# Mutational analysis of an antibody Fv against a BlaI/MecI/CopY family regulator

The target was a BlaI/MecI/CopY family transcriptional regulator from Romboutsia.

Target sequence: MCRETKVTESELEILKVVWRLNKATTSEIVSELIKKTSWSPRTIQTLISRLSNKGVLGIEKLNRKTYIYYSLVTEEEYKNFANESLLNKLYNGSLNLMMTTFIKNTKLTETDINYLKNLLDER

Starting Fv, numbered sequentially along each chain: VH: QVQLQESGPGLVKPSETLSLTCAVSGYSISGGYFWGWIRQPPGKGLEWIGSINSESYTSYNPSLKSRVTISVDTSKNQFSLKLSSVTAADTAVYYCAGRERGGNEFDNWGQGTLVTVSS VL: QSVLTQPPSVSAAPGQKVTISCSGSSSIIGRRGISWYQQLPGTAPKKLIYDNYRRASGIPDRFSGSKSGTSATLGITGLQTGDEADYYCGTPMSFLKHVFGGGTKLEIK

This is the structural model for those sequences.
Amino acid sequence: MCRETKVTESELEILKVVWRLNKATTSEIVSELIKKTSWSPRTIQTLISRLSNKGVLGIEKLNRKTYIYYSLVTEEEYKNFANESLLNKLYNGSLNLMMTTFIKNTKLTETDINYLKNLLDER
Amino acid sequence: QVQLQESGPGLVKPSETLSLTCAVSGYSISGGYFWGWIRQPPGKGLEWIGSINSESYTSYNPSLKSRVTISVDTSKNQFSLKLSSVTAADTAVYYCAGRERGGNEFDNWGQGTLVTVSS
Amino acid sequence: QSVLTQPPSVSAAPGQKVTISCSGSSSIIGRRGISWYQQLPGTAPKKLIYDNYRRASGIPDRFSGSKSGTSATLGITGLQTGDEADYYCGTPMSFLKHVFGGGTKLEIK
Repeated sequence: MCRETKVTESELEILKVVWRLNKATTSEIVSELIKKTSWSPRTIQTLISRLSNKGVLGIEKLNRKTYIYYSLVTEEEYKNFANESLLNKLYNGSLNLMMTTFIKNTKLTETDINYLKNLLDER
Repeated sequence: QVQLQESGPGLVKPSETLSLTCAVSGYSISGGYFWGWIRQPPGKGLEWIGSINSESYTSYNPSLKSRVTISVDTSKNQFSLKLSSVTAADTAVYYCAGRERGGNEFDNWGQGTLVTVSS
Repeated sequence: QSVLTQPPSVSAAPGQKVTISCSGSSSIIGRRGISWYQQLPGTAPKKLIYDNYRRASGIPDRFSGSKSGTSATLGITGLQTGDEADYYCGTPMSFLKHVFGGGTKLEIK
């Protein structure tokens, strides 16, 4: 059975912590998430391992005893991946449909409209 | 020492499926590597096809993803490549290779096997 | 086309030095460690340089790697006829993905 690699919602919470900390040990990640979730330290460790096995977290082995995790996927890269997946899966690659749907369902301020116009003029 | 060996038919007819197996020896396929397939058309450069881990999570080259399936059989310590609907453009030397989960490079390569797509 | 660009070929005489560039966006070149592979004629590629500058086991110090901004560079000094090969750069992308440069043929004349 093919399993295309993706980040789950639970795994994203780990990744957000690593983005915020830049580099983190297992204990630093656990300390952050045990404050915010009902997850056990074991569950957090399992999610860290899964992200590493998916090529999302890198491991820095500065010495043989210390593992430091860092993100191999930037927040910007993750957002682009998520948007592309949504575009292909729900909109069949139609950028016009996706953009139309967002515009119709989002209240845009005058500031938002001007920003988007300037961005489009820059190309 | 991690050793990789490709096997499979060297000749495939157009529109059929190219199928290769990579046997891994001297290391458990579950031991924390990402296992990849790379190909090289004659006289041309290396093209990464896709990779798989021991839990069967995959990543594929977007240009090939509609035709590629990579699978792993941990009980046989092997992983495999299927490339469907082949044309002459798929003629290449096919390599299997391993990259450590935390590493940045393919550090072990098979010897490569030429697959020719011809009538 | 490859997101990593290499010159198609370089040439030099024995004893000289050459550099081979591997160019890409700063978001790719600066993201992960750059590796270099040597492919001797008729053989599989083998690891030459990894993590930008580290030599693989058994590689003499006349092979070197460096990285700056949007480019990684393989340097080879004291060229020998046995260095005639194709050279590829490479680096991981997101998830399990990987990318190689287009390759550079080194001719020793």

All structures and binding effects described here were predicted by computation rather than measured.

## 1. Light-chain R31K/R32Y

Light-chain R31K/R32Y came out far behind the starting design in the prediction. Light-chain Arg31 had formed a salt bridge with target Glu77 and hydrogen-bonded to the backbone of target Leu72, against which light-chain Arg32 rested. The variant could not be placed reliably, and neither mutation could be blamed alone.

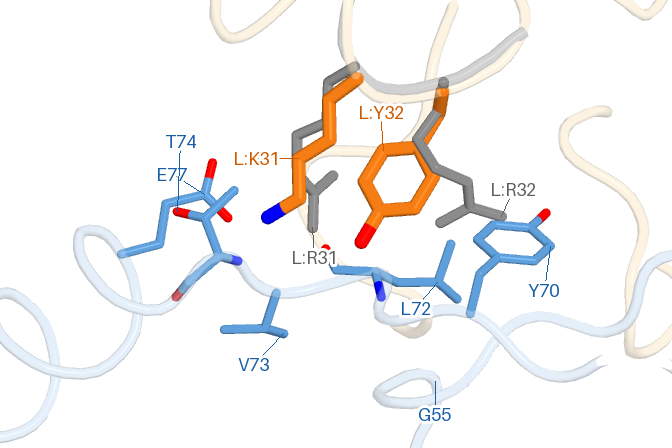
Light-chain R31K/R32Y overlaid on the earlier pose near target Leu72 and Glu77, with old side chains gray, new ones orange and target residues blue. Only one of the repeated predictions is pictured each time, with dashes for its possible hydrogen bonds; the text goes by what most predictions agree on, which may be fewer bonds.

## 2. Light-chain F95Y

Predicted binding was greatly reduced by light-chain F95Y. The phenylalanine had occupied a largely nonpolar patch formed by target Thr5, Lys6, Val7, Val56 and Phe81. Burying a hydroxyl there may have been costly, although no dependable model emerged to show this.

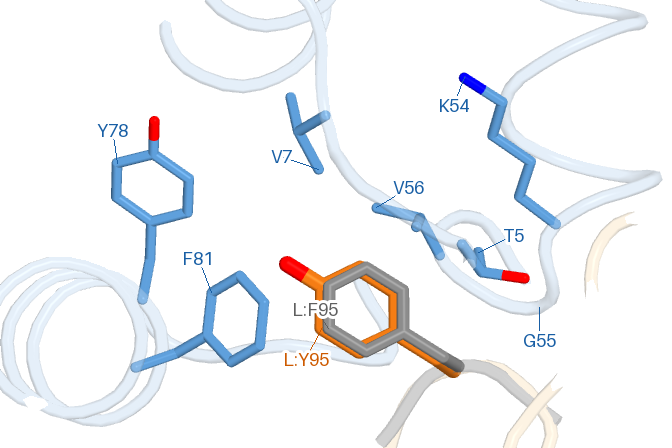
Light-chain F95Y overlaid on the earlier pose near target Val7, Val56 and Phe81.

## 3. Heavy-chain Y60V

Heavy-chain Y60V improved predicted binding and became the working design. The tyrosine, in CDR-H2, had only grazed target Cys2, and valine made no lasting contact, so the benefit was probably indirect. Heavy-chain Asn104 and light-chain Arg31 gained hydrogen bonds to target Tyr70 and Asn22, respectively, while heavy-chain Thr58 lost those to target Thr5.

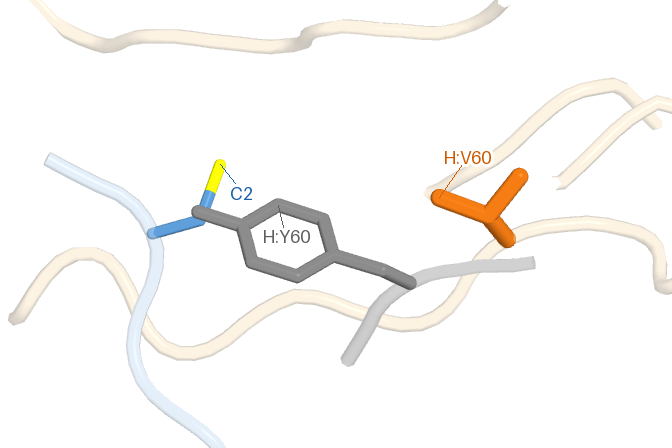
Heavy-chain Y60V beside target Cys2.

## 4. Heavy-chain N53M/E100K

With heavy-chain N53M/E100K, predicted binding was sharply reduced and the binding geometry became uncertain. Methionine could not reproduce the hydrogen bond from heavy-chain Asn53 to the backbone of target Asn53. Heavy-chain Glu100 had no stable contact, but its charge reversal may also have mattered.

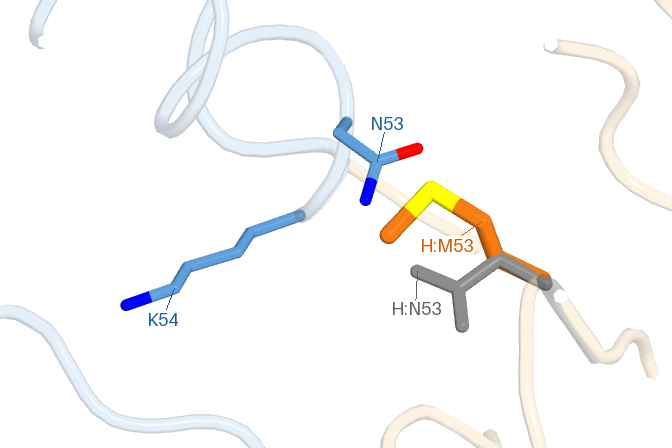
Heavy-chain N53M overlaid on the earlier pose near target Asn53 and Lys54.

## 5. Light-chain F95G

Light-chain F95G came out behind the working design in the prediction. The phenylalanine had lain against target Thr5, Val56 and Val73, with its backbone bonded to target Gly55. Removing the ring presumably left this patch uncovered, though the variant's position was unresolved.

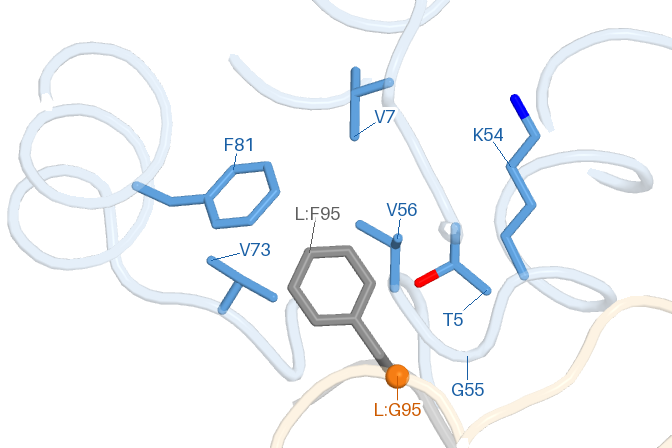
Light-chain F95G with target Thr5, Gly55, Val56 and Val73.

## 6. Light-chain S94I

Predicted binding was essentially unchanged by light-chain S94I, which was not retained. Isoleucine touched target Val73 as serine had, while its CDR-L3 neighbour Phe95 lost that contact. The added bulk apparently redistributed packing without extending it.

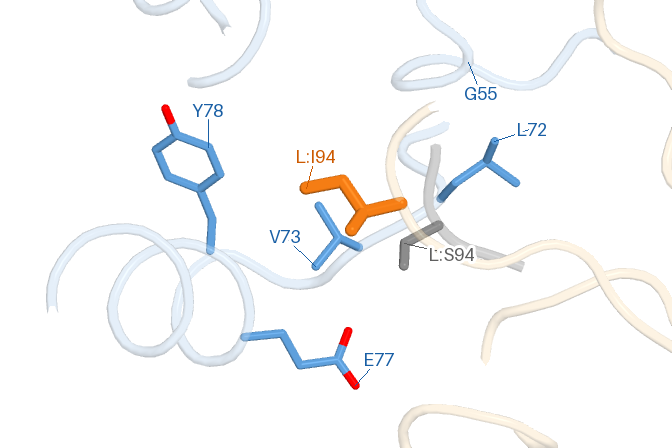
Light-chain S94I beside target Leu72 and Val73.

## 7. Light-chain G33N/F95Q

Light-chain G33N/F95Q fell far behind in the prediction and yielded no reliable complex. Glutamine put a polar amide where the ring had met target Val56 and Val73. Asparagine may also have disturbed the backbone hydrogen bond from light-chain Gly33 to target Tyr70; the effects were not separable.

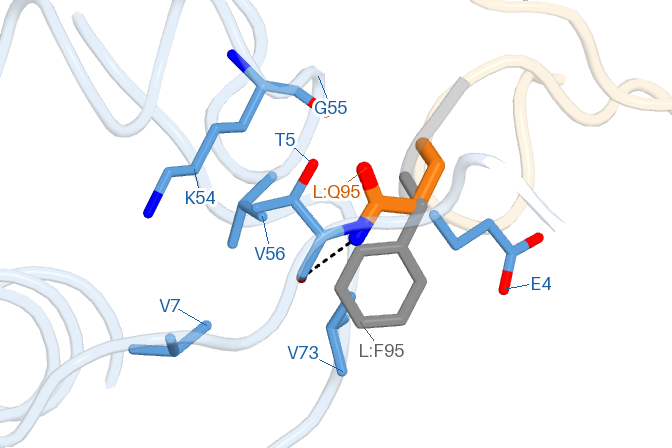
Light-chain F95Q with target Thr5, Val56 and Val73.

## 8. Heavy-chain R101N and light-chain S94Y

Heavy-chain R101N with light-chain S94Y came out ahead in the prediction, and both were carried forward. In CDR-H3, arginine's packing against target Ser52 and Asn53 gave way to a hydrogen bond from asparagine to the Ser52 backbone. The tyrosine reached target Phe81, a plausible aromatic partner, whereas serine had met target Val73. The Fv also shifted, and neither mutation could be credited alone.

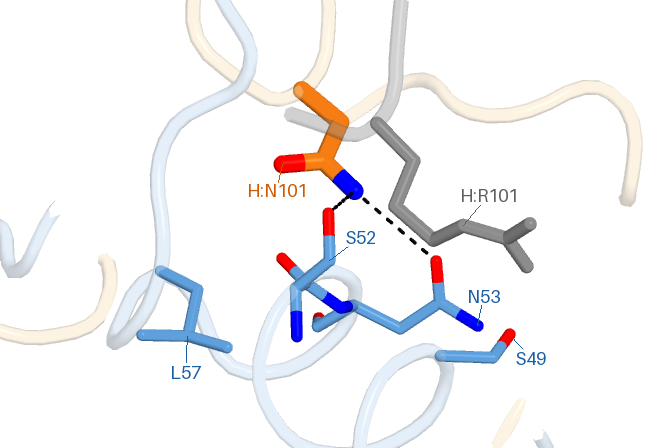
Heavy-chain R101N beside target Ser52 and Asn53.

## 9. Heavy-chain E55Q/N101Q

Heavy-chain E55Q/N101Q reduced predicted binding. Heavy-chain Gln55 hydrogen-bonded to target Asn53, which the glutamate had only brushed, but heavy-chain Gln101 lost the bond to the backbone of target Ser52. The longer amide may have fitted poorly, although losing the negative charge could also have contributed.

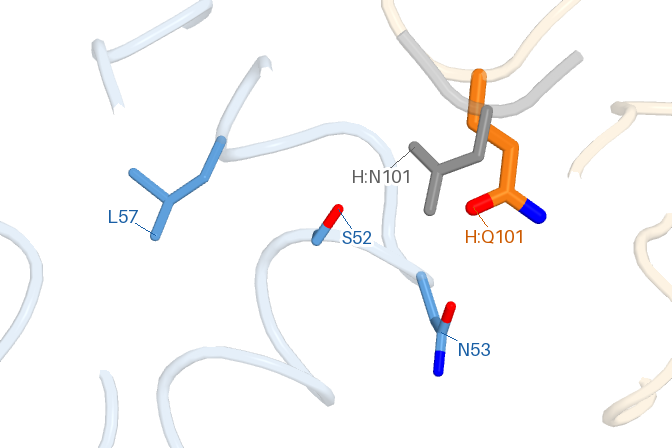
Heavy-chain N101Q with target Ser52, Asn53 and Leu57.

## 10. Heavy-chain Y57F

Heavy-chain Y57F finished about level in the prediction and was not adopted. The ring stayed against target Arg3 and Lys54 but lost target Thr5, suggesting that the hydroxyl contributed little in this pose.

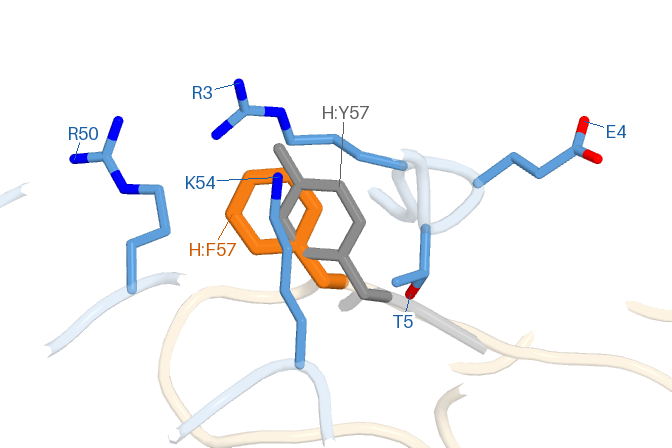
Heavy-chain Y57F with target Arg3, Thr5 and Lys54.

## 11. Heavy-chain F34Y/N101R

Heavy-chain F34Y/N101R left predicted binding roughly unchanged, so the working design stood. The restored arginine gave up the hydrogen bond to the backbone of target Ser52, while the tyrosine acquired one and lost contact with target Gly55. As the Fv moved, new CDR-H3 bonds to target Ile59, Lys61 and Tyr70 seemingly offset losses along target Arg3 to Thr5.

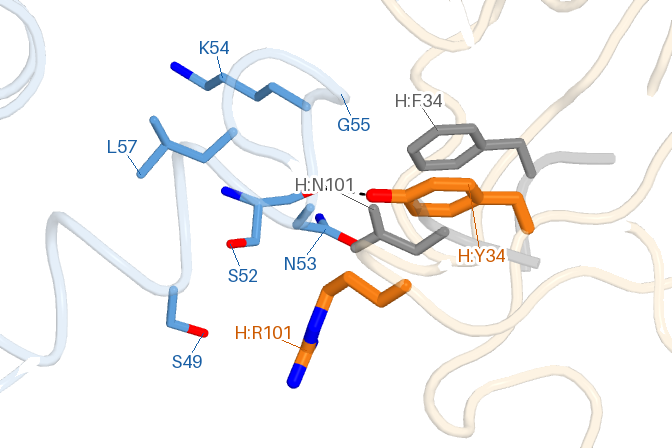
Heavy-chain F34Y/N101R with target Ser52, Asn53 and Gly55.

## 12. Light-chain F95G

Applied to the current working design, light-chain F95G improved predicted binding and was kept. Ring contacts with target Thr5, Val7, Val56 and Phe81 gave way to a backbone hydrogen bond with target Gly55. The pose shifted, and heavy-chain Glu100 gained a salt bridge to target Lys61.

Unlike in round 5, light-chain Tyr94 was present, and it now covered much of the vacated patch. This probably made the phenylalanine dispensable.

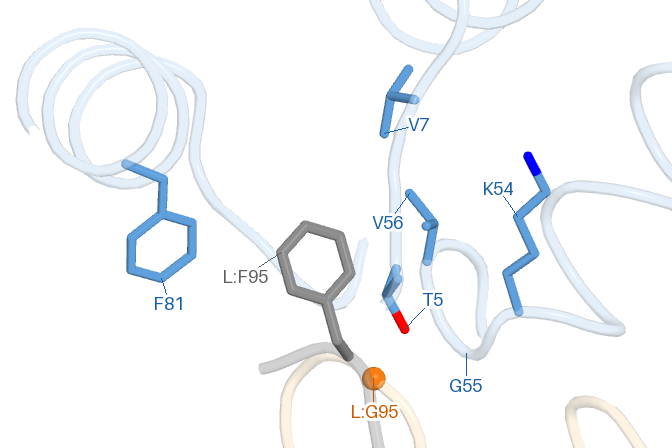
Light-chain F95G with target Val7, Gly55, Val56 and Phe81.

## 13. Light-chain L96Y

Light-chain L96Y came out far behind in the prediction. Leucine had rested against target Lys54, whose long hydrocarbon stem suits an aliphatic partner. The larger, rigid ring may not have fitted, but no trustworthy model was obtained.

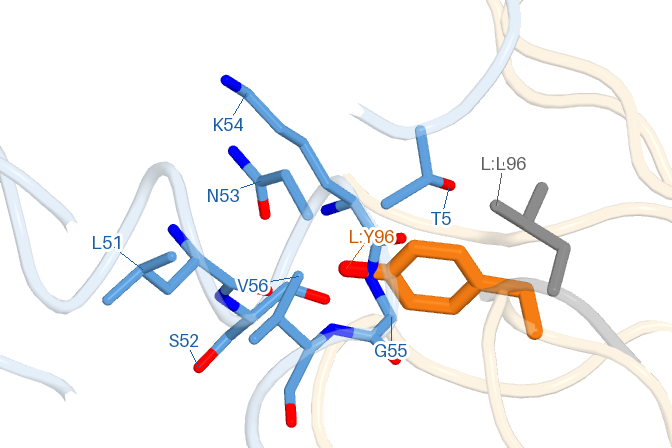
Light-chain L96Y overlaid on the earlier pose near target Lys54 and Gly55.

## 14. Heavy-chain G102F

Predicted binding was reduced by heavy-chain G102F. Glycine had formed a backbone-to-backbone hydrogen bond with Ile59 in a target strand. Phenylalanine instead lay against target Gly58 and Ile59 in a shifted pose, and this packing apparently did not repay the lost bond.

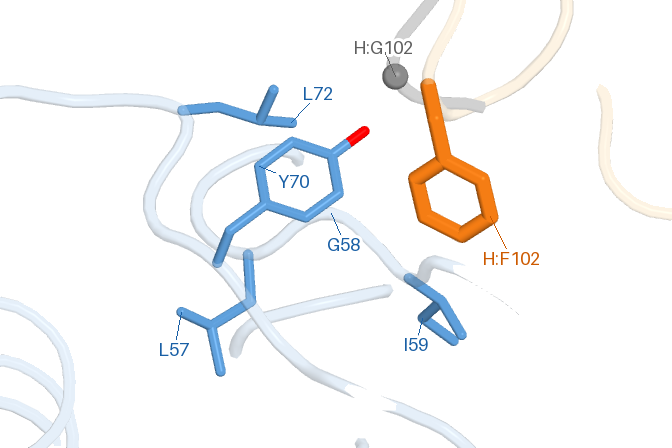
Heavy-chain G102F near target Gly58 and Ile59, with the previous binder overlaid on the new pose.

## 15. Light-chain Y94W

The prediction placed light-chain Y94W behind the working design. Tryptophan kept target Leu72, Val73 and Phe81 and reached Tyr78, but abandoned target Thr5 and Val56. Covering that side of the patch seemed to matter more than ring size.

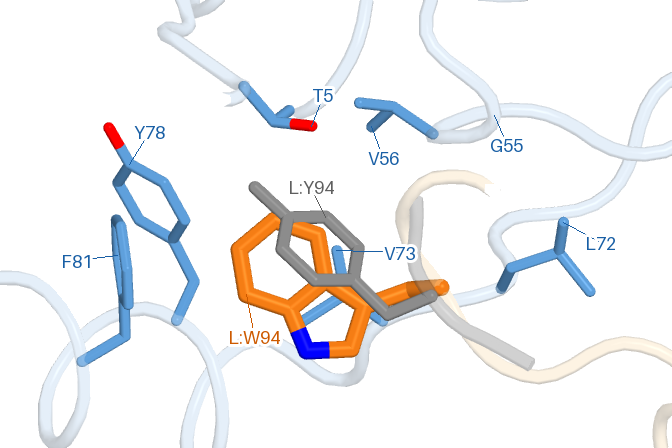
Light-chain Y94W with target Thr5, Val56, Tyr78 and Phe81.

## 16. Heavy-chain G102D

Heavy-chain G102D reduced predicted binding. Aspartate hydrogen-bonded to target Tyr70 and the Ile59 backbone, but glycine's backbone pairing disappeared. The Fv also shifted, separating heavy-chain Tyr57 from target Glu4 and Thr5, so the local gains may have been outweighed.

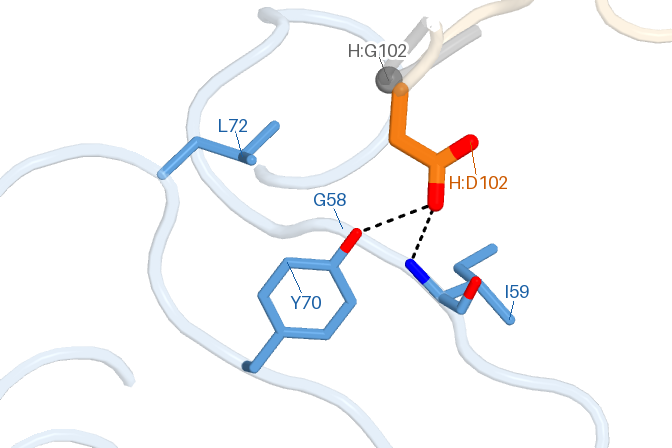
Heavy-chain G102D near target Ile59 and Tyr70, with the previous binder overlaid on the new pose.

## 17. Heavy-chain G102E

Heavy-chain G102E came out behind in the prediction. Glutamate touched target Ile59 and hydrogen-bonded to target Tyr67, while light-chain Asp51 lost its bond to target Lys61. Every replacement of this glycine had removed the backbone pairing with target Ile59, suggesting a common cause.

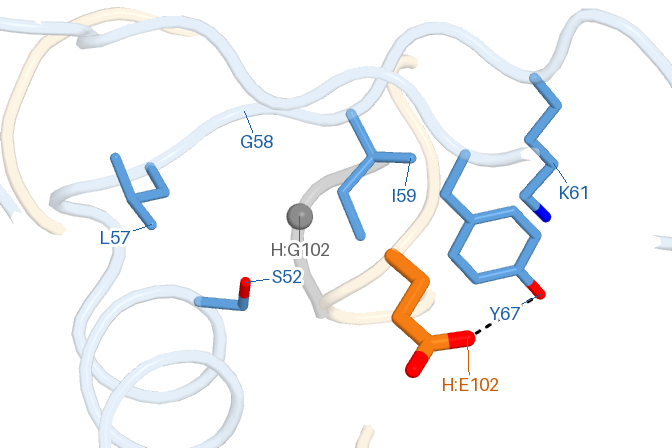
Heavy-chain G102E with target Ile59, Lys61 and Tyr67.

## The final design and the target's preferences

The best design arose in round 12 and carried heavy-chain Y60V/R101N and light-chain S94Y/F95G. Its predicted binding was greatly improved over the start, with an interface modelled at moderate confidence.

Final sequence: VH: QVQLQESGPGLVKPSETLSLTCAVSGYSISGGYFWGWIRQPPGKGLEWIGSINSESYTSVNPSLKSRVTISVDTSKNQFSLKLSSVTAADTAVYYCAGRENGGNEFDNWGQGTLVTVSS VL: QSVLTQPPSVSAAPGQKVTISCSGSSSIIGRRGISWYQQLPGTAPKKLIYDNYRRASGIPDRFSGSKSGTSATLGITGLQTGDEADYYCGTPMYGLKHVFGGGTKLEIK

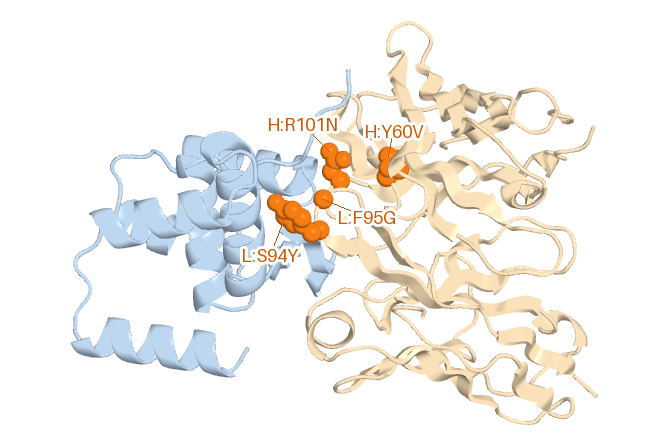
The final complex, with the target pale blue, the binder pale orange and side chains differing from the start as orange spheres.

The predictions favored an aromatic ring from CDR-L3 on the nonpolar patch around target Val56 and Phe81, best supplied by light-chain Tyr94 beside Gly95, with Leu96 against target Lys54. In CDR-H3, they favored heavy-chain Gly102 for backbone pairing with target Ile59. The best design also had a short amide at heavy-chain 101 and an acid at 100, facing target Asn53 and Lys61, and valine at heavy-chain 60, which probably acted indirectly.

Heavy-chain Phe34 and Tyr57 added aromatic packing, while heavy-chain Asn53 and light-chain Arg31, Arg32 and Gly33 supplied hydrogen bonds; of these, only Tyr57 was tested alone. The predictions disfavored larger side chains at light-chain 96 and heavy-chain 102, tryptophan at light-chain 94, and making light-chain Phe95 polar or removing it before another ring could cover its patch.